The binder covers the exposed edge of a β-sheet, the helix beside it and the neighbouring loops on the UPF0102 protein COT27_02620 from Candidatus Kuenenbacteria. All structures and binding effects here are computed rather than measured, and they may be mistaken.

Target sequence: MQKKAKGDLGEKLAVEYLKRNKFKIIGNNFYSQFGEIDIIAFDKKTDETVFLEVKSRATNNFGYPEEAVNKAKLVKMYKTAQVYFDKYKLMHKYRFDCLAIELDFHERKARLRHYRGIVC

Starting minibinder, 69 residues: RRRRFAAANLDPDDPDYDEYEIRFIPKPGRPSSKRIEELLARGASEEEFMDAMSDFREEDVSGITITKQ

Predicted structure:
Amino acid sequence: MQKKAKGDLGEKLAVEYLKRNKFKIIGNNFYSQFGEIDIIAFDKKTDETVFLEVKSRATNNFGYPEEAVNKAKLVKMYKTAQVYFDKYKLMHKYRFDCLAIELDFHERKARLRHYRGIVC
Amino acid sequence: RRRRFAAANLDPDDPDYDEYEIRFIPKPGRPSSKRIEELLARGASEEEFMDAMSDFREEDVSGITITKQ
Repeated sequence: MQKKAKGDLGEKLAVEYLKRNKFKIIGNNFYSQFGEIDIIAFDKKTDETVFLEVKSRATNNFGYPEEAVNKAKLVKMYKTAQVYFDKYKLMHKYRFDCLAIELDFHERKARLRHYRGIVC
Repeated sequence: RRRRFAAANLDPDDPDYDEYEIRFIPKPGRPSSKRIEELLARGASEEEFMDAMSDFREEDVSGITITKQ
């Protein structure tokens, strides 16, 4: 059994949020030899390709979901984004974002924090 | 005017983010909804909820609201 189930809800909520906020979803789970980018989207407001990291945790679980994103991960995301651009013969304005999601299953809600322009 | 490398310290106490509340209402009678109700009734672990929610589909909710905080 693969260990991918943990992130699926967070990713599904992230996708819905993005669609409702003027993003077009280009792809999910883009893989390279360096790592994976959870979501690739186009920001219609800024004309940027956005590479997104999604982190989710249950409310009141060990700290904030953002704590799982570190410098090594950002470097891997940057390298994977270069693979993406090379593969599709593209070069567009781009940025990296983080979506941090805290899930409250009892209240059937989530809190989402959108960090724009996290720099590698 | 170059941005510094922003390192992994994404700090929720530093208000350089937008925050949203997402609410969803499961449709009654769906297998996913029944599973969630059972888990809530017995106070299940985060892992059990994450597994149950991984199969949650848009068709399994009567509505989703997203409200900027």

Every replacement is made in the binder. Each design is compared with the template, the best design so far.

Does replacing Ser32 with Pro and Phe49 with Leu hurt binding? Ser32 has no steady contact, and Phe49 rests on the target's Phe105.

Prediction: No, binding is essentially unchanged, and the template stays. Pro32 grazes the target's Arg108, while Leu49 still meets Phe105, suggesting that this contact need not be aromatic.

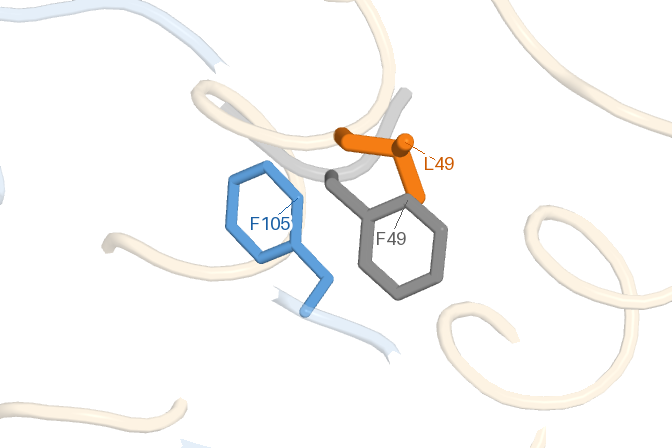
Phe49 to Leu beside Phe105, with the old side chain gray, the new one orange and target residues blue. Dashes in these pictures mark polar contacts in a single prediction; only those that persist from model to model count as bonds in the text.

What is your best estimate for Ile22 to Gln: stronger, weaker or preserved binding? Ile22, in the first strand, touches the target's Leu13, Ala110 and Leu112 and pairs its backbone with Ala110.

Prediction: Much weaker. The variant cannot be placed reliably on the target, probably because a polar amide suits this hydrophobic patch poorly.

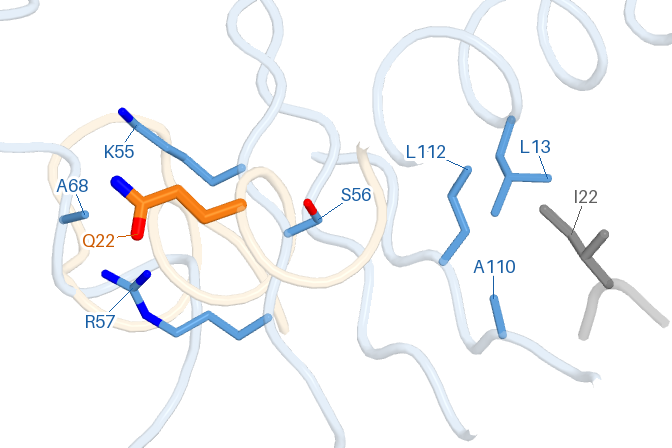
Ile22 to Gln, laid onto the template's pose, near the target's Leu13, Ala110 and Leu112.

What verdict would you give Tyr17 to Ile with Glu58 to Asn? The binder's Tyr17 lies against the target's Arg113 and Tyr115, and Glu58 sits near the like-charged target Glu16.

Prediction: Neutral; binding is flat. Ile17 keeps both partners, and Asn58 makes no lasting contact. Removing the like charge brings no evident gain in this pairing.

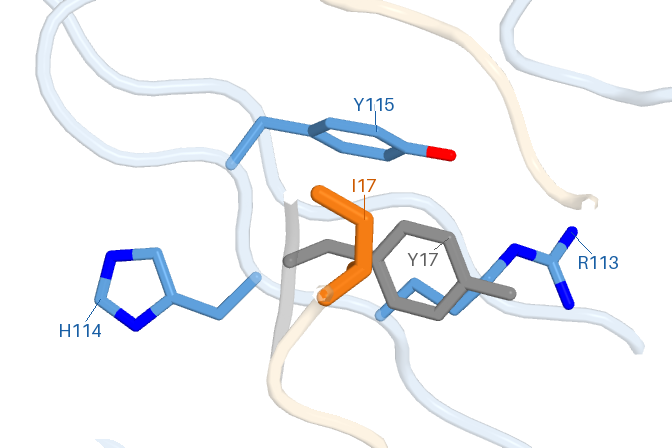
Tyr17 to Ile near the target's Arg113, His114 and Tyr115.

Does Leu40 to Val hurt binding? Leu40, in the first helix, leans on the target's His106.

Prediction: No, binding stays about level. The shorter valine only brushes His106, so that contact seems to contribute little here.

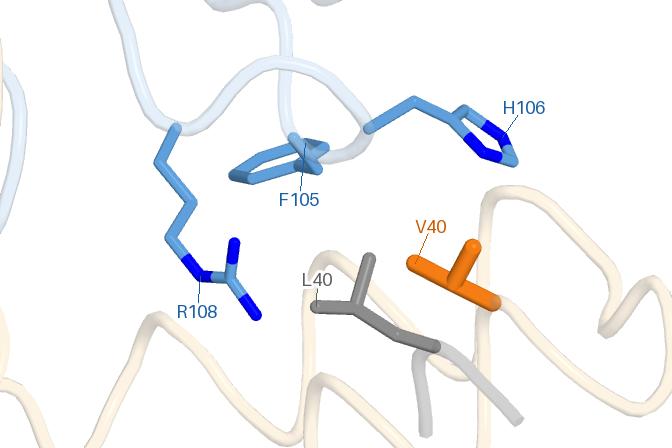
Leu40 to Val near the target's Phe105, His106 and Arg108.

Would you expect Asp16 to Pro with Glu21 to Leu to strengthen, weaken or preserve binding? Asp16 grazes the target's Tyr115, and Glu21 forms salt bridges with the target's Lys109 and Arg111.

Prediction: Strengthen it, and this becomes the template. The binder shifts, Pro16 settles against Tyr115, Leu21 lies along Lys109, and the binder's Glu19 gains a salt bridge to the target's Arg113. Nonpolar packing and the new bridge may outweigh the lost bridges, though neither replacement can be credited alone.

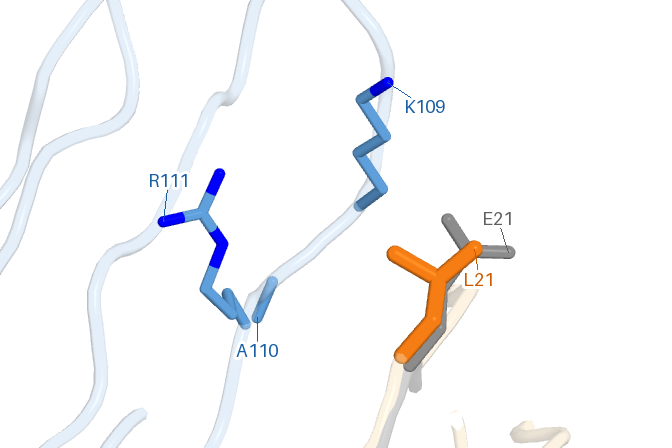
Glu21 to Leu beside the target's Lys109, Ala110 and Arg111.

What is your verdict on Glu58 to Asp? In this template, loop residue Glu58 touches the target's Lys12 and remains near Glu16.

Prediction: Unfavourable; binding goes down. Asp58 has no steady partner, and is perhaps too short to reach Lys12. The earlier Asn replacement had no such contact to lose.

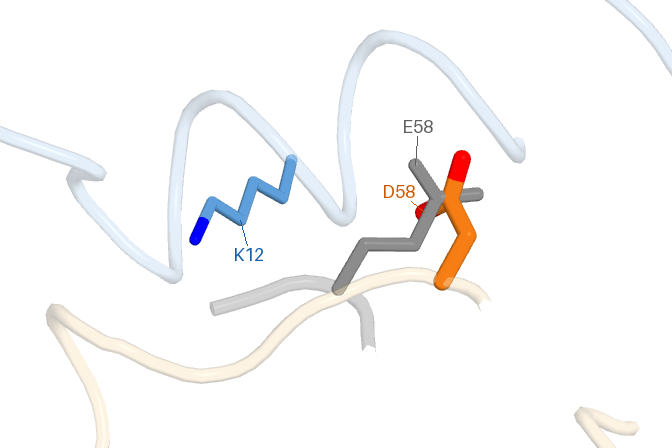
Glu58 to Asp near the target's Lys12.

Does Tyr17 to Val with Glu46 to Leu hurt binding? The binder's Tyr17 now touches the target's Tyr64, Arg113 and Tyr115, and Glu46, in the second helix, meets the target's Ala58.

Prediction: Yes, it hurts. The binder moves, and Val17 misses Tyr64, while Leu46 adds the target's Arg57. Losing the ring's reach may matter, but so may losing the charge at 46.

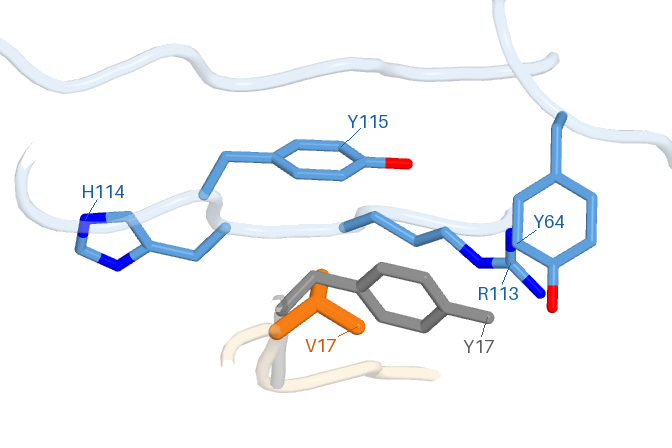
Tyr17 to Val among the target's Tyr64, Arg113, His114 and Tyr115.

By your estimate, does Leu21 to Val strengthen, weaken or preserve binding? Leu21 lies along the target's Lys109.

Prediction: Weakens it. Val21 still touches Lys109, but the pose changes and the binder's Glu19 leaves the target's Arg111. Leucine's extra length may seat the strand better.

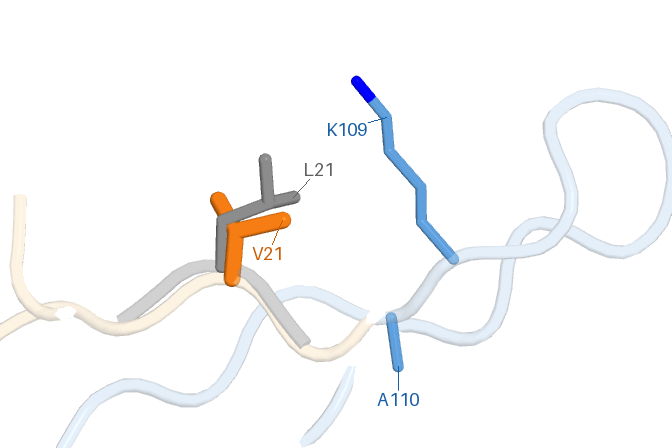
Leu21 to Val beside the target's Lys109 and Ala110.

How would you judge Arg23 to Pro with Ile36 to Glu? Arg23, in the first strand, skims the target's Arg108 and Lys109, and Ile36 rests on the target's Phe105.

Prediction: Very unfavourable; binding falls sharply. Pro23 skims the same residues and Glu36 forms a salt bridge with Arg108, but the binder shifts and both position 36 and its Met53 leave Phe105. Proline may distort the strand, and the charge may disrupt hydrophobic packing.

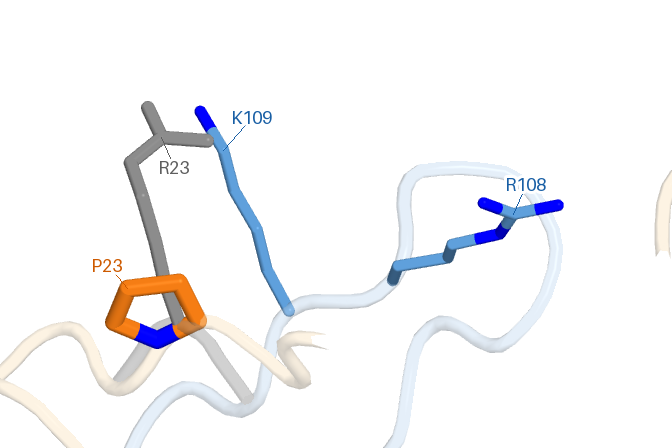
Arg23 to Pro beside the target's Arg108 and Lys109.

Does Tyr17 to Leu with Asp18 to Glu hurt binding? The binder's Tyr17 touches the target's Tyr64, Arg113 and Tyr115; Asp18 pairs its backbone with the target's His114 and forms a salt bridge with Arg116.

Prediction: Yes, binding suffers. Glu18 keeps both interactions in a shifted pose, while Leu17 loses Tyr64. That echoes Val17, though neither replacement is made alone.

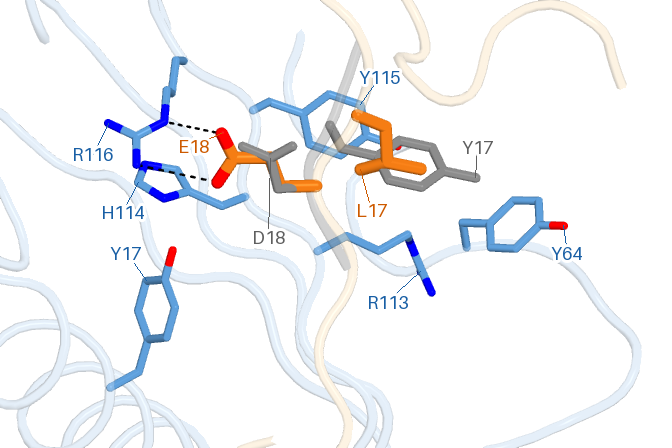
Tyr17 to Leu and Asp18 to Glu near the target's Tyr64, Arg113, His114, Tyr115 and Arg116.

What is your estimate for Tyr20 to Ile with Ile64 to Val: stronger, weaker or the same? Tyr20 touches the target's Tyr17 and Leu112. Ile64 covers Leu13, Glu16 and Arg20 on the target's helix.

Prediction: Weaker. Ile20 keeps its partners, but the binder moves and Val64 loses steady contact. Uncovering the helix is a plausible cause, although the smaller residue at 20 may contribute.

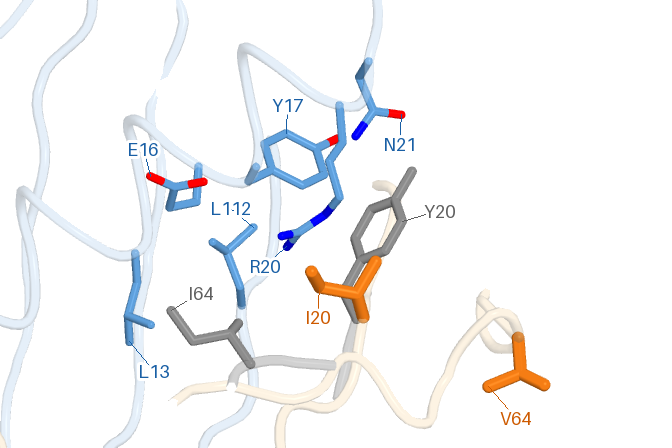
Tyr20 to Ile and Ile64 to Val near the target's Leu13, Glu16, Tyr17, Arg20 and Leu112.

What verdict would you give Asp18 to Tyr with Leu40 to Asn? Asp18 holds the target's His114 and Arg116, and Leu40 now touches the target's Phe105 and His106.

Prediction: Unfavourable; binding drops. Tyr18 takes up the target's Tyr17 and Leu112, previously partners of the binder's Tyr20, suggesting that the strand slips by two residues. Asn40 trades its packing for a backbone hydrogen bond with the target's Arg108.

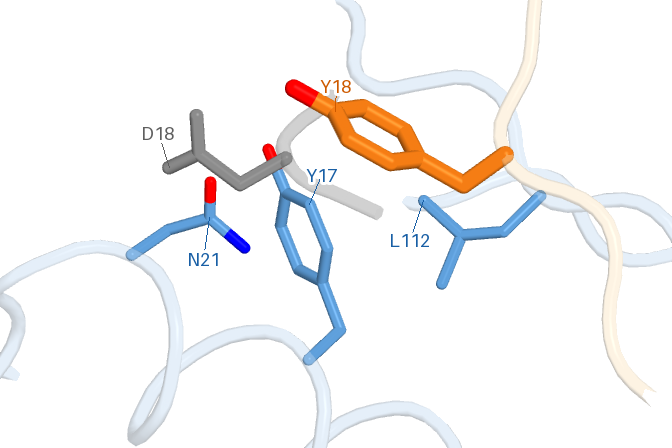
Asp18 to Tyr, with the old binder laid onto the new pose, near the target's Tyr17, Asn21 and Leu112.

Does Ile25 to Glu hurt binding? Ile25 sits in the loop after the first strand, with no steady target contact.

Prediction: No, it helps, and this design becomes the template. Glu25 only grazes the target's Arg108, while the binder's Glu46, Met53 and Val61 gain contacts. A negative charge probably suits this basic neighbourhood, even without a salt bridge.

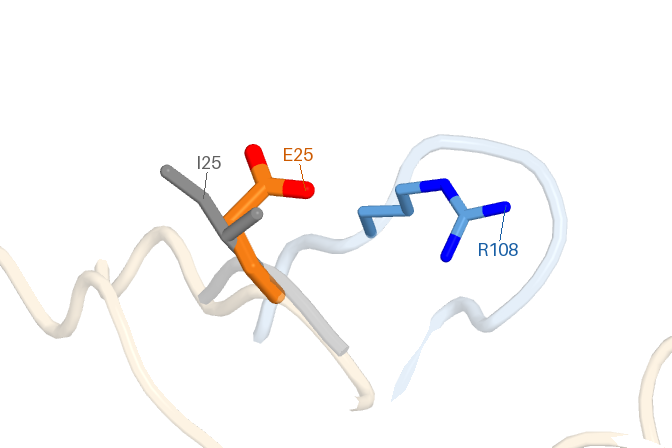
Ile25 to Glu near the target's Arg108.

Would you estimate that Glu19 to His with Phe56 to Tyr strengthens, weakens or preserves binding? Glu19 touches the target's Arg111 and forms a salt bridge with Arg113; Phe56 lies on the target's Leu9 and Phe105.

Prediction: Weakens it greatly. Tyr56 keeps both partners, but His19 only skims the arginines. The lost salt bridge is the likelier cause, though the added hydroxyl could also cost something.

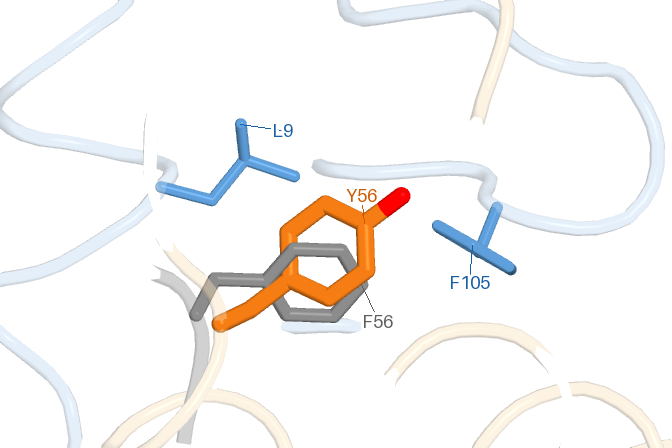
Phe56 to Tyr beside the target's Leu9 and Phe105.

What is your verdict on Asp51 to Ala with Ser54 to Thr? In the second helix, Asp51 has no steady contact, and Ser54 brushes the target's Ala5 and Asp8.

Prediction: Strongly unfavourable. Ala51 stays out of contact, while Thr54 meets Asp8 and makes a backbone hydrogen bond with the target's Lys12. The binder shifts, however, and its Phe24 loses the target's Leu9, Leu103 and Phe105, which may cost more than the new contacts repay.

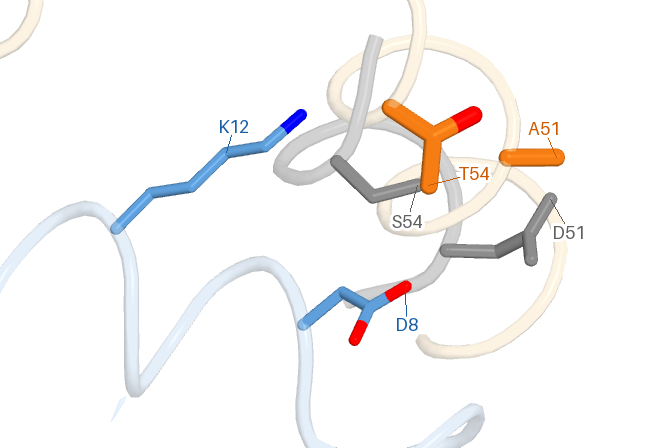
Asp51 to Ala and Ser54 to Thr, with the old binder laid onto the new pose, near the target's Asp8 and Lys12.

Does Met53 to Ile hurt binding? Met53 spans the target's Arg57, Ala58, Leu103 and Phe105.

Prediction: Yes, it hurts. Ile53 retains only Ala58 and Phe105. A long, flexible side chain seems to fill this space better than a short, branched one.

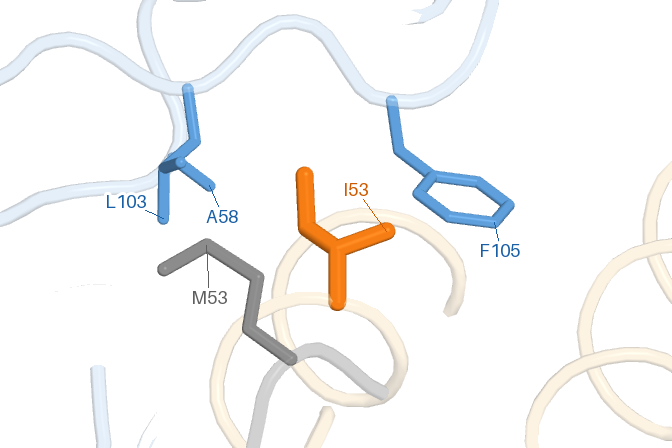
Met53 to Ile, with the old binder laid onto the new pose, near the target's Ala58, Leu103 and Phe105.

What do you expect from Ile22 to Val with Glu25 to Lys: stronger, weaker or preserved binding? Ile22 contacts the target's Leu13, Ala110 and Leu112, and Glu25 grazes Arg108.

Prediction: Weaker. Val22 no longer reaches Leu112, and Lys25 makes no steady contact. Both an underfilled patch and a positive charge near Arg108 could contribute.

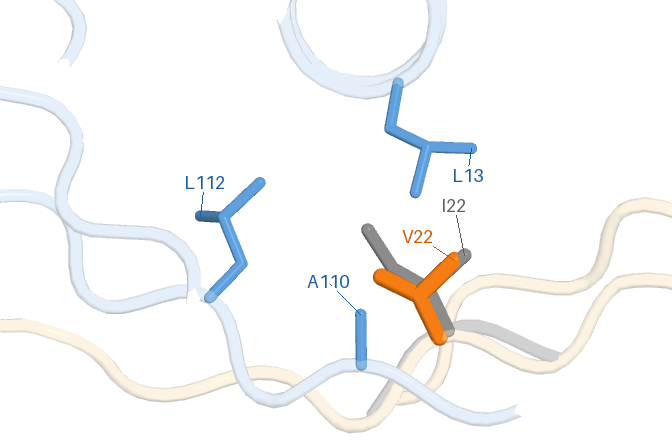
Ile22 to Val among the target's Leu13, Ala110 and Leu112.

How would you judge Pro26 to Leu with Leu40 to Val? Pro26 rests on the target's Arg108, and Leu40 on the target's Phe105 and His106.

Prediction: Favourable; binding goes up, and this becomes the template. Both new residues keep those partners, and the binder's Phe49 gains His106 while a few other contacts lapse. Val40 alone was neutral, but on a different template, so the credit is uncertain and the contacts offer little explanation.

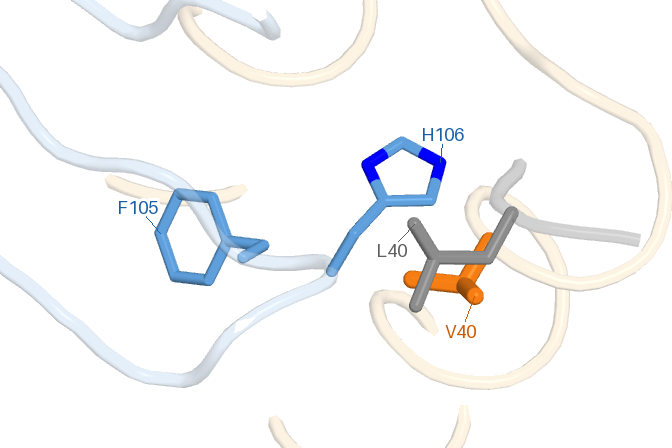
Leu40 to Val beside the target's Phe105 and His106.

Does Asp18 to Gln with Leu26 to Asp hurt binding? Asp18 pairs with the target's His114 and forms a salt bridge with Arg116, and Leu26 lies against the target's Arg108.

Prediction: Yes, severely. Gln18 keeps the backbone bond but loses the salt bridge, while Asp26 gains one with Arg108 and the binder's Val40 leaves the target's Phe105. The new bridge apparently cannot make up for what is lost.

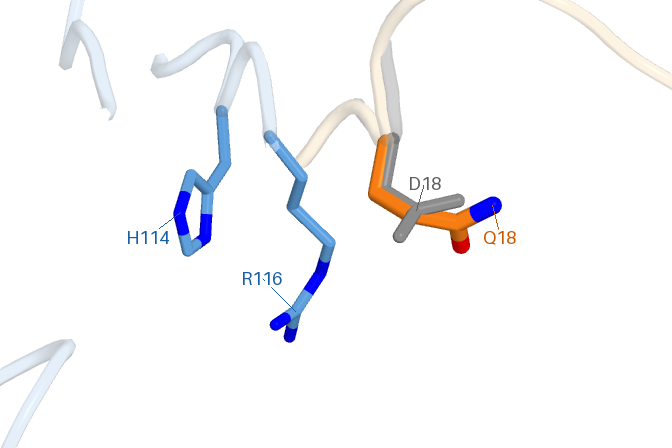
Asp18 to Gln near the target's His114 and Arg116.

The best design carries Asp16 to Pro, Glu21 to Leu, Ile25 to Glu, Pro26 to Leu and Leu40 to Val. It is predicted to bind far better than the start, with a confidently modelled interface.

Final sequence: RRRRFAAANLDPDDPPYDEYLIRFELKPGRPSSKRIEELVARGASEEEFMDAMSDFREEDVSGITITKQ

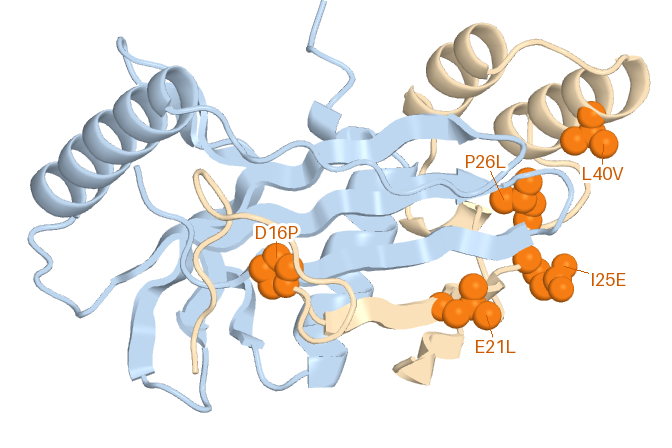
The whole final complex, with the target pale blue, the binder pale orange and side chains that differ from the start as orange spheres.

What, then, does this target want? The predictions favor a strand whose positions 18, 20, 22 and 24 pair with the backbone of the target's His114, Leu112, Ala110 and Arg108. Along it they favor Ile22 on the hydrophobic patch, Leu over Val at 21, and acids at 18 and 19 facing the target's Arg116 and Arg113, with Glu25 just beyond.

They also favor nonpolar cover for the target's Phe105 from the binder's Phe24, Ile36, Val40, Phe49 and long Met53, and for the target's helix from Ile64 and Ile66. Pro16 and Leu26 belong in the preferred design, though each arrives with a second replacement.

They disfavor a polar residue at 22 and shorter side chains at 21, 53 and 58. With less certainty, since these changes come in pairs, they argue against proline within the strand, removing the acids at 18 or 19, and giving up hydrophobic packing for a new salt bridge.